# Varying a nanobody against the methyltransferase RlmH

Our target was ribosomal RNA large subunit methyltransferase H, or RlmH, a bacterial enzyme that methylates 23S ribosomal RNA. The site consisted of a helix near the start of its chain, another near the end, and the loops around them.

The target sequence was: MKLRLICVGKLAEAWQRQAADEYAGRLQRYFPLEIVELKEEKGGRKGDVSGLLKREGDRILEKVPPQSFLLVLDERGRQFGSEQLAEKLGDEMLHGGRDWCLVIGGPYGLDPRLRQRADQLLSLSKMTFTHQMARIFLLEQLYRSSTILRNEPYHNR

The starting nanobody was: EVQLLESGGGEVQPGGSLRLSCAASGFTISSYVMSWYRQAPGKQREWVSVIFPGPLILYAESVKGRFTISRDNAKNTLYLQMSSLRAEDTAVYYCAKLRADFSLSPGSEFLYWGQGTLVTVKP

Backbone model:
Amino acid sequence: MKLRLICVGKLAEAWQRQAADEYAGRLQRYFPLEIVELKEEKGGRKGDVSGLLKREGDRILEKVPPQSFLLVLDERGRQFGSEQLAEKLGDEMLHGGRDWCLVIGGPYGLDPRLRQRADQLLSLSKMTFTHQMARIFLLEQLYRSSTILRNEPYHNR
Amino acid sequence: EVQLLESGGGEVQPGGSLRLSCAASGFTISSYVMSWYRQAPGKQREWVSVIFPGPLILYAESVKGRFTISRDNAKNTLYLQMSSLRAEDTAVYYCAKLRADFSLSPGSEFLYWGQGTLVTVKP
Repeated sequence: MKLRLICVGKLAEAWQRQAADEYAGRLQRYFPLEIVELKEEKGGRKGDVSGLLKREGDRILEKVPPQSFLLVLDERGRQFGSEQLAEKLGDEMLHGGRDWCLVIGGPYGLDPRLRQRADQLLSLSKMTFTHQMARIFLLEQLYRSSTILRNEPYHNR
Repeated sequence: EVQLLESGGGEVQPGGSLRLSCAASGFTISSYVMSWYRQAPGKQREWVSVIFPGPLILYAESVKGRFTISRDNAKNTLYLQMSSLRAEDTAVYYCAKLRADFSLSPGSEFLYWGQGTLVTVKP
């Protein structure tokens, strides 16, 4: 099972980049991982958010592998605890073995076509994060869930 | 109401040590990304150290090996143990909390800041 993370924009702070690299490196011990970082669409015109989302959505959709299980981060998505996410990973490994494609939208939000195509809408928290912090927290949650699947020390409650 | 109260700053000789404290109220520090920043006179505020709810701790290169971030969950307090202090460490030090409901564009303010505590390393 392979993981592809499609995300929009660069991480602005040095510590954000270091955190993402650390969790991505830890996660790669469990799954082959590819991170596809797309450039943000040029914004600027007030009232043209739909056009920006469509162009950004087109570029994201081009990177979604056919036949993959598509998870889309959305604040309206289902909130998973780490054990629940581990269970879902385990079930997919046992029964389907599909590659996973995870999508984090840009600062303007998410193209509705991605919500419609998603096999799972996922929320990390009831609280809203920037798309930059969402990348870090998603990588950490995937790593945490992987340690639960392998019964390895990391997850403490 | 969220509050962050820094303390422990003061004057110290080169090579000396100080421990900064940040007493938090209105939230549980173990559930959030917490950090220390500093701002020297005439310079931009810069990142010093960050601690995640998991066990990940990161340091700016300039302080690695000399500073240690920690927290005491029972006291809801964040610490920065500073040792081998140098003149270039002179700054106002700020405790910071990641804003959980942050929905602004990238580059917008996403940290909640304390008032700061002054550290002066004498020449």

Numbering ran sequentially along each chain, without an antibody scheme. All structures and effects on binding were computed, and none was measured. Each step made one or two substitutions in the best nanobody so far, which we called the baseline.

## Step 1: D101Y and F110S

We began in the binder's CDR3 with D101Y and F110S. D101 had only grazed target T128, and F110 had brushed target E13 and Q16. Predicted affinity fell sharply, and the variant could not be placed reliably on the target. Such light contacts did not explain so large a loss, and we kept the starting design.

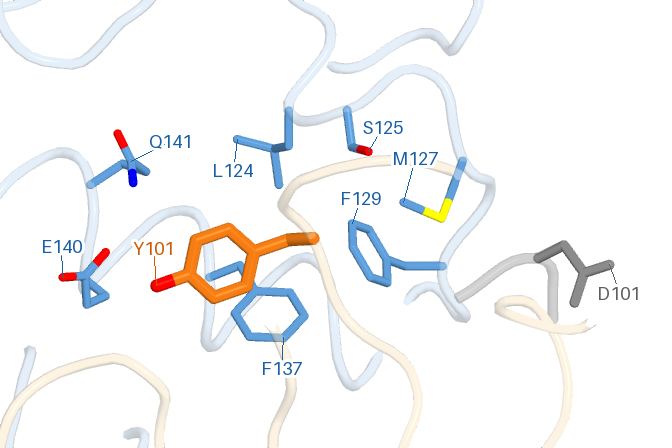
D101Y is overlaid on the earlier pose near target M127, F129 and F137, with the old side chain gray, the new one orange and target residues blue. The close-ups each come from a single predicted structure, whose polar contacts are dashed; the text follows the consensus of the predictions, so the two can differ.

## Step 2: G54E and P55A

In CDR2, G54E replaced a glycine with no steady partner, and P55A a proline resting on target Y154. Predicted affinity rose, and both substitutions entered the baseline.

E54 hydrogen-bonded to target Y23 and lay against both Y23 and E140, despite sharing the latter's negative charge. A55 made no lasting contact, while binder F52 gained target F137. The added contacts may have outweighed the repulsion.

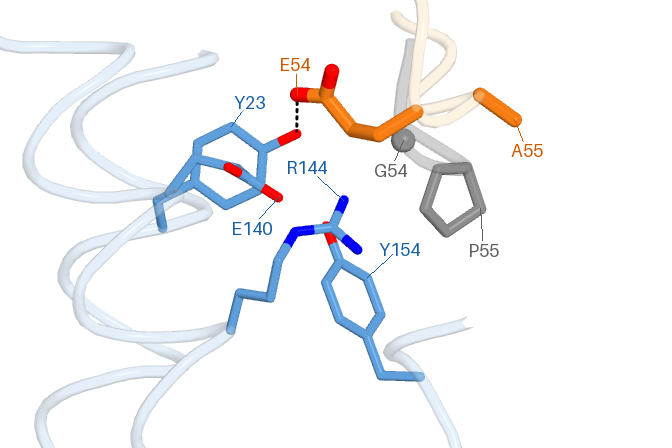
G54E and P55A are shown with target Y23, E140, R144 and Y154.

## Step 3: V33T and F102L

Next came V33T in CDR1 and F102L in CDR3. V33 had nestled against target W15 and F137, while F102 had skimmed target T128 and F129. The result was a steep fall in predicted affinity, with no dependable pose, so the baseline stood. Threonine's hydroxyl probably suited those aromatic neighbours poorly, although F102L may have contributed.

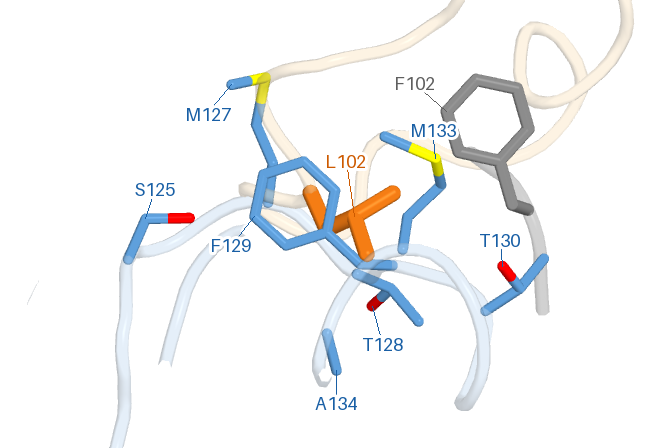
F102L is overlaid on the earlier pose beside target T128, F129 and T130.

## Step 4: L98F and F102T

Within CDR3, L98F enlarged a leucine touching target M133, and F102T replaced the ring near target T128 and F129. Predicted affinity fell far below the baseline, and neither was kept. No convincing complex emerged, so crowding at position 98 and lost hydrophobic surface at 102 remained only possibilities.

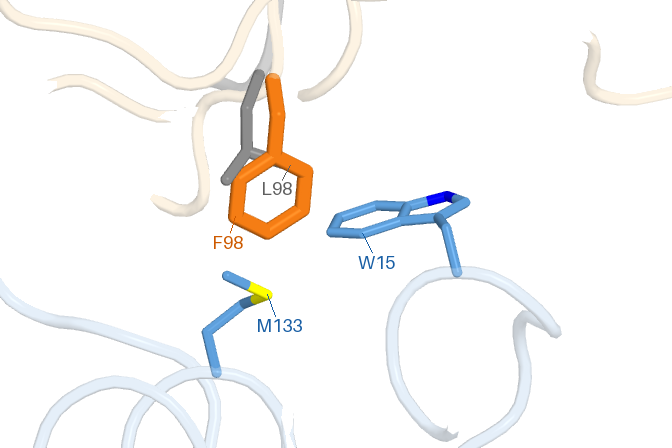
L98F is overlaid on the earlier pose with target W15 and M133.

## Step 5: A55P

A55P returned proline to CDR2, where alanine had found no steady partner. Predicted affinity rose, giving a new baseline.

P55 made no stable contact either. Binder E54 lost its contacts with target Y23, while binder F110 settled against target E13. Proline may have helped by stiffening the loop. This design differed from the start only by G54E, so that substitution was favorable in itself, even without the hydrogen bond.

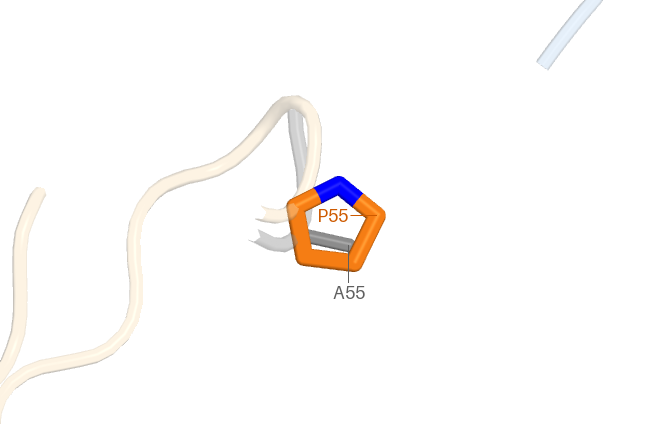
A55P is shown with no target residue close enough to be drawn.

## Step 6: L56N and F102I

L56N changed a CDR2 leucine lying along target A19, E22 and Y23, and F102I changed a ring that now rested on target T130. Predicted affinity fell heavily, the pose became uncertain, and we kept the baseline. A polar amide was plausibly a poor replacement for leucine against that helix, but this step alone could not separate the substitutions.

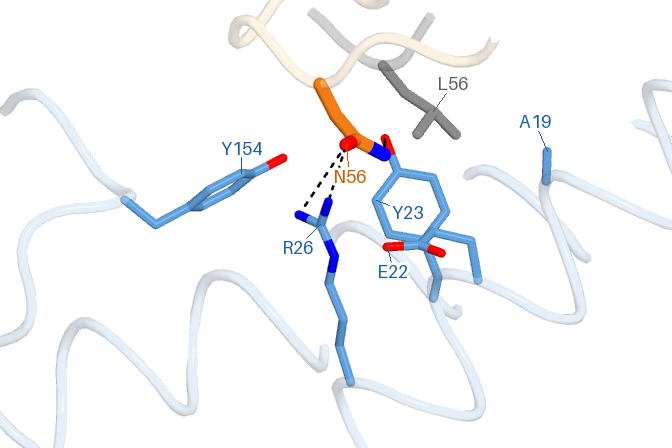
L56N is shown with target A19, E22 and Y23.

## Step 7: V33I and L58W

V33I and L58W both added bulk. V33 had touched target W15 and F137, and L58, in CDR2, had covered target Q18 and A19. A large fall in predicted affinity left the baseline in place.

W58 retained leucine's partners, but I33 only brushed F137, and the nanobody shifted. Binder Y37 lost its hydrogen bond to target E13, and binder W47 and F52 lost target Q18 and I136, respectively. Gains elsewhere, including a salt bridge from binder E54 to target R26, apparently could not offset a poorer fit.

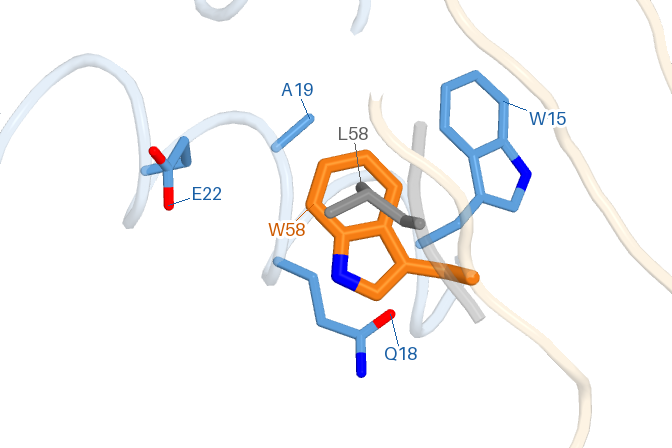
L58W is shown with target W15, Q18, A19 and E22.

## Step 8: V33M and F110Y

V33M lengthened the side chain against target W15 and F137, while F110Y added a hydroxyl to the ring against target E13 and W15. Predicted affinity fell sharply, and both were discarded.

In a shifted pose, M33 reached target W15 and M133, Y110 had no steady partner, and binder L98 lost M133. Binder Y37 and F102 lost contacts too. This region seemed to have little room for larger side chains.

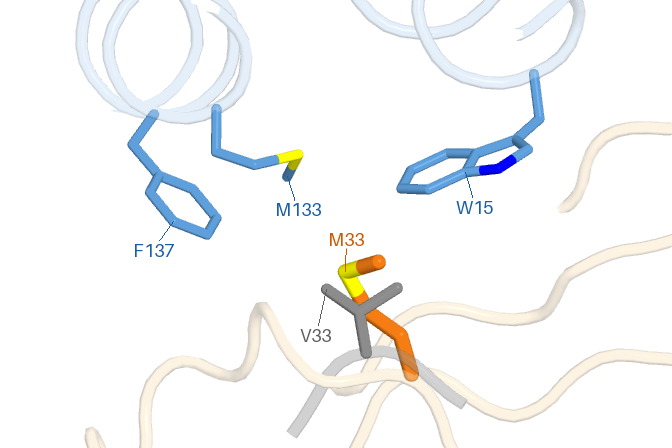
V33M is shown with target W15, M133 and F137.

## Step 9: L98V and F102I

L98V and F102I put smaller, beta-branched residues into CDR3, where L98 had touched target M133 and F102 target T130. Predicted affinity rose, and the pair joined the baseline.

V98 contacted both W15 and M133 on the target, and binder F110 also reached M133. I102 kept T130, and the backbones of binder D101 and I102 formed hydrogen bonds with the backbone of target T128. Beta-branched residues favor an extended chain, which may have encouraged this pairing. Since I102 was acceptable here, L56N became the likelier cause of the loss in step 6.

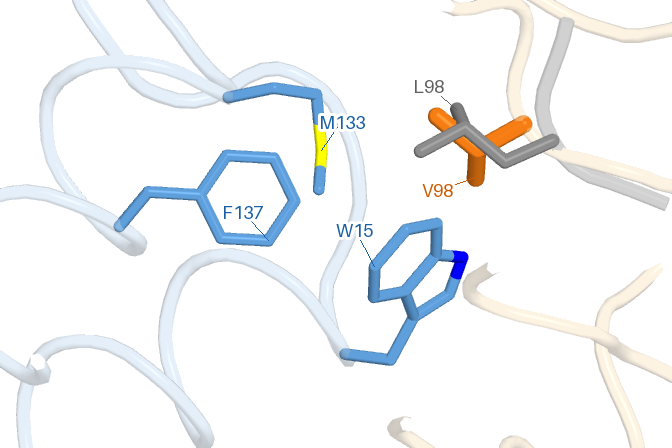
L98V is shown with target W15, M133 and F137.

## Step 10: L58V and F110A

L58V trimmed a side chain spanning target W15, Q18 and A19, and F110A removed a ring touching target E13, W15 and M133. Predicted affinity fell a long way, with no trustworthy pose, and the baseline held. Together they probably stripped too much hydrophobic cover from W15.

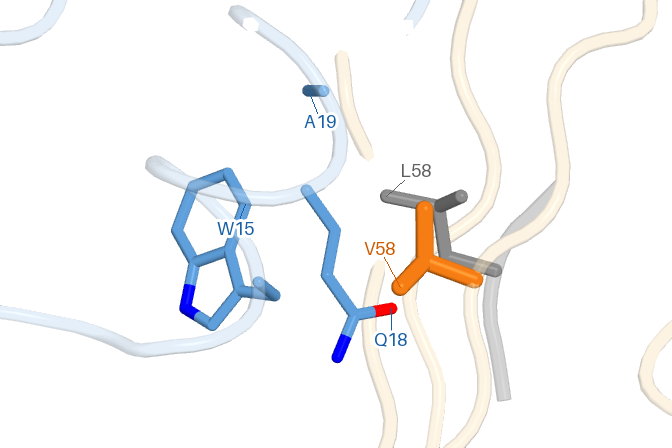
L58V is shown with target W15, Q18 and A19.

## Step 11: Y32V

In CDR1, Y32V replaced a tyrosine leaning on target M127. Predicted affinity was essentially unchanged, and the baseline kept Y32. V32 made no steady contact, while binder Y37 gained packing against target E13. The tyrosine's contact therefore seemed dispensable, or easily compensated.

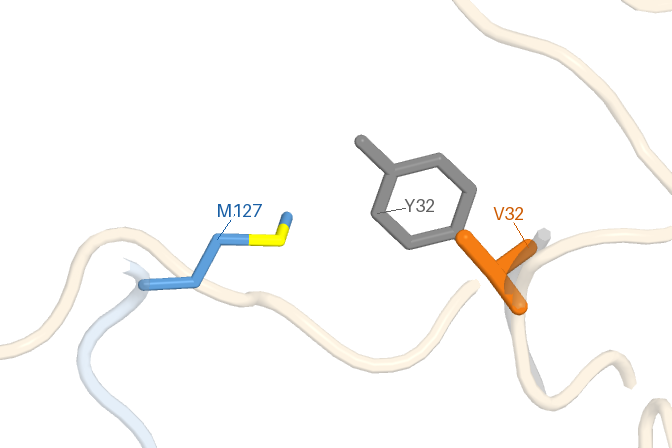
Y32V is shown with target M127.

## Step 12: R99K and D101G

Back in CDR3 came R99K and D101G. R99 had lightly touched target T128 and F129, and D101 had paired with the T128 backbone. Predicted affinity fell, so neither was carried forward.

K99 had no lasting partner. G101 preserved its backbone hydrogen bond, but binder A100 and I102 lost theirs to T128, and binder L56 lost target E22. Glycine may have loosened the loop, though the lysine could have shared responsibility.

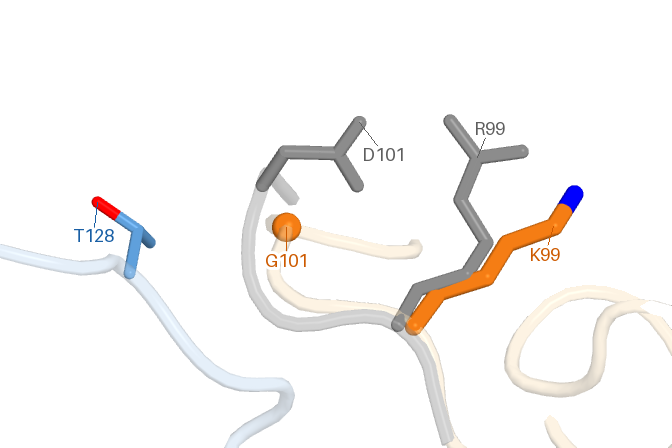
D101G and R99K are shown with target T128.

## Step 13: L58D

L58D put a carboxylate where leucine had met target W15, Q18 and A19. On this substitution alone, predicted affinity fell steeply, and no reliable pose remained. The baseline kept its leucine. Aspartate likely gave up hydrophobic packing while adding the cost of burying a charge.

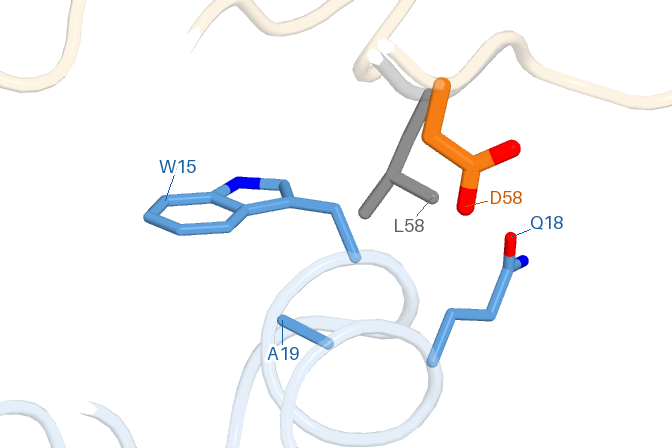
L58D is overlaid on the earlier pose with target W15, Q18 and A19.

## Step 14: Y32R and R99Y

Y32R replaced the ring on target M127, and R99Y the arginine grazing target T128 and F129. Predicted affinity fell greatly, leaving the baseline as it was.

Neither new residue held a contact. Binder A100 lost its backbone bond to T128, and binder F110 lost target E13. Because Y32V had been tolerated, losing the ring seemed an insufficient explanation; the new charge at 32 or a disturbed CDR3 was more plausible.

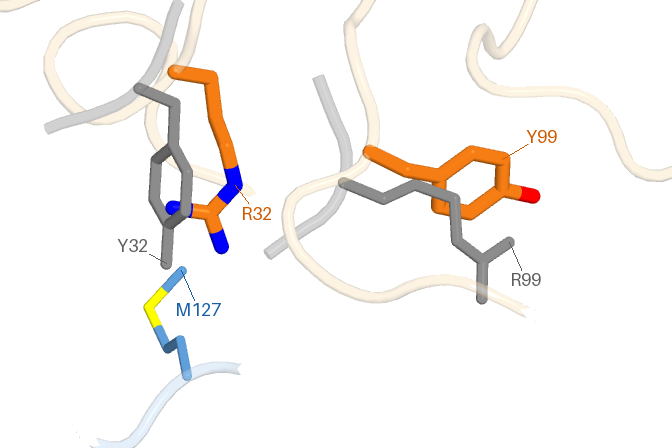
Y32R and R99Y are shown with target M127.

## Step 15: E54G and I102G

E54G and I102G each removed a side chain. E54 had lain against target E140, while I102 had touched target T130 and paired with the T128 backbone. There was a severe fall in predicted affinity, and we retained the baseline.

Neither glycine engaged the target steadily. The pose moved, separating binder Y32 and A100 from target M127 and breaking the bond from binder Y37 to target E13. Added flexibility in both loops was a possible cause.

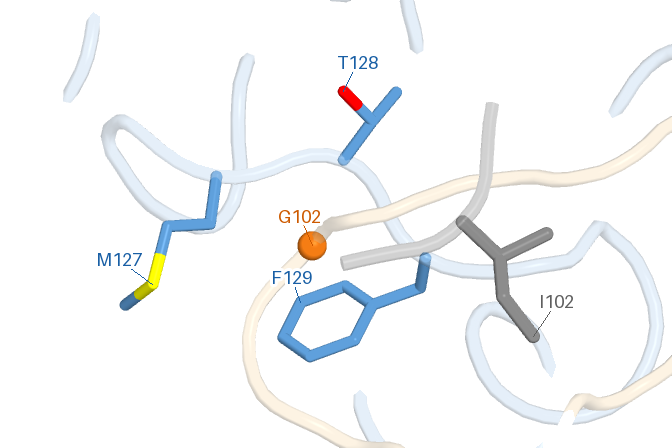
I102G is shown near target M127, T128 and F129, with the old binder laid onto the new pose.

## Step 16: A100F and I102Y

A100F and I102Y introduced aromatic rings into CDR3. A100 had touched target M127 and F129, I102 had touched target T130, and both had paired with the T128 backbone. Predicted affinity fell, and the baseline stayed.

The rings reached further, F100 adding target F137 and Y102 spanning target T128 through H131. However, both backbone bonds disappeared, binder L58 lost target W15, and binder F110 lost target M133. Broader contact apparently did not repay the lost fit.

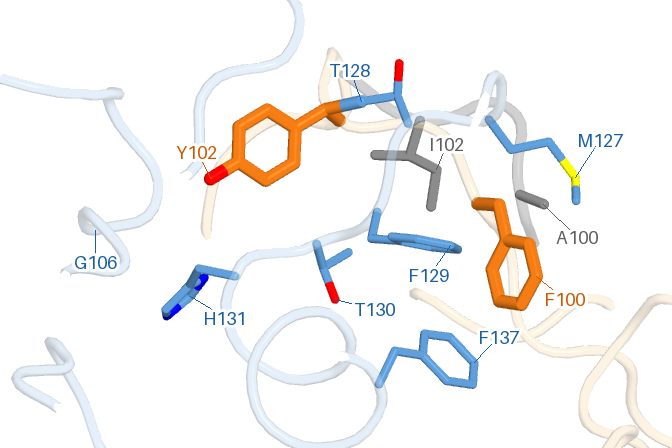
I102Y and A100F are shown with target M127 through H131 and F137.

## The design with G54E, L98V and F102I

The best design overall came from step 9, with predicted affinity far above the start and a confidently modelled interface.

Its sequence was: EVQLLESGGGEVQPGGSLRLSCAASGFTISSYVMSWYRQAPGKQREWVSVIFPEPLILYAESVKGRFTISRDNAKNTLYLQMSSLRAEDTAVYYCAKVRADISLSPGSEFLYWGQGTLVTVKP

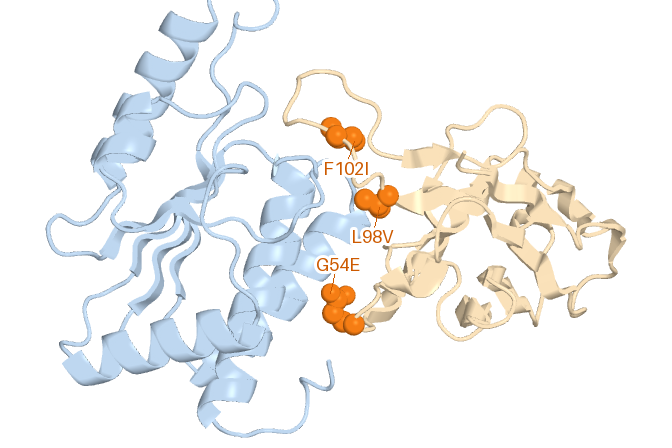
The whole complex is shown with the target pale blue, the binder pale orange and side chains that differ from the start as orange spheres.

So what did this target want? The predictions favored a close hydrophobic fit around target W15, supplied by binder V33, W47, V50, F52, L58, V98 and F110, with framework Y37 hydrogen-bonding to target E13 and W15. Along that helix they favored leucine at binder positions 56 and 58, with the clearest evidence at 58. Nearby, they preferred E54 to glycine and P55 to alanine, for reasons the contacts left unclear.

They also favored CDR3 backbone pairing with target T128, seen with a small A100, D101 and a branched I102. The things to avoid were a negative charge at 58 and, judging from paired substitutions, polar replacements in the hydrophobic patch, added bulk or deep trimming around target W15, and glycines or large rings at binder positions 100 to 102.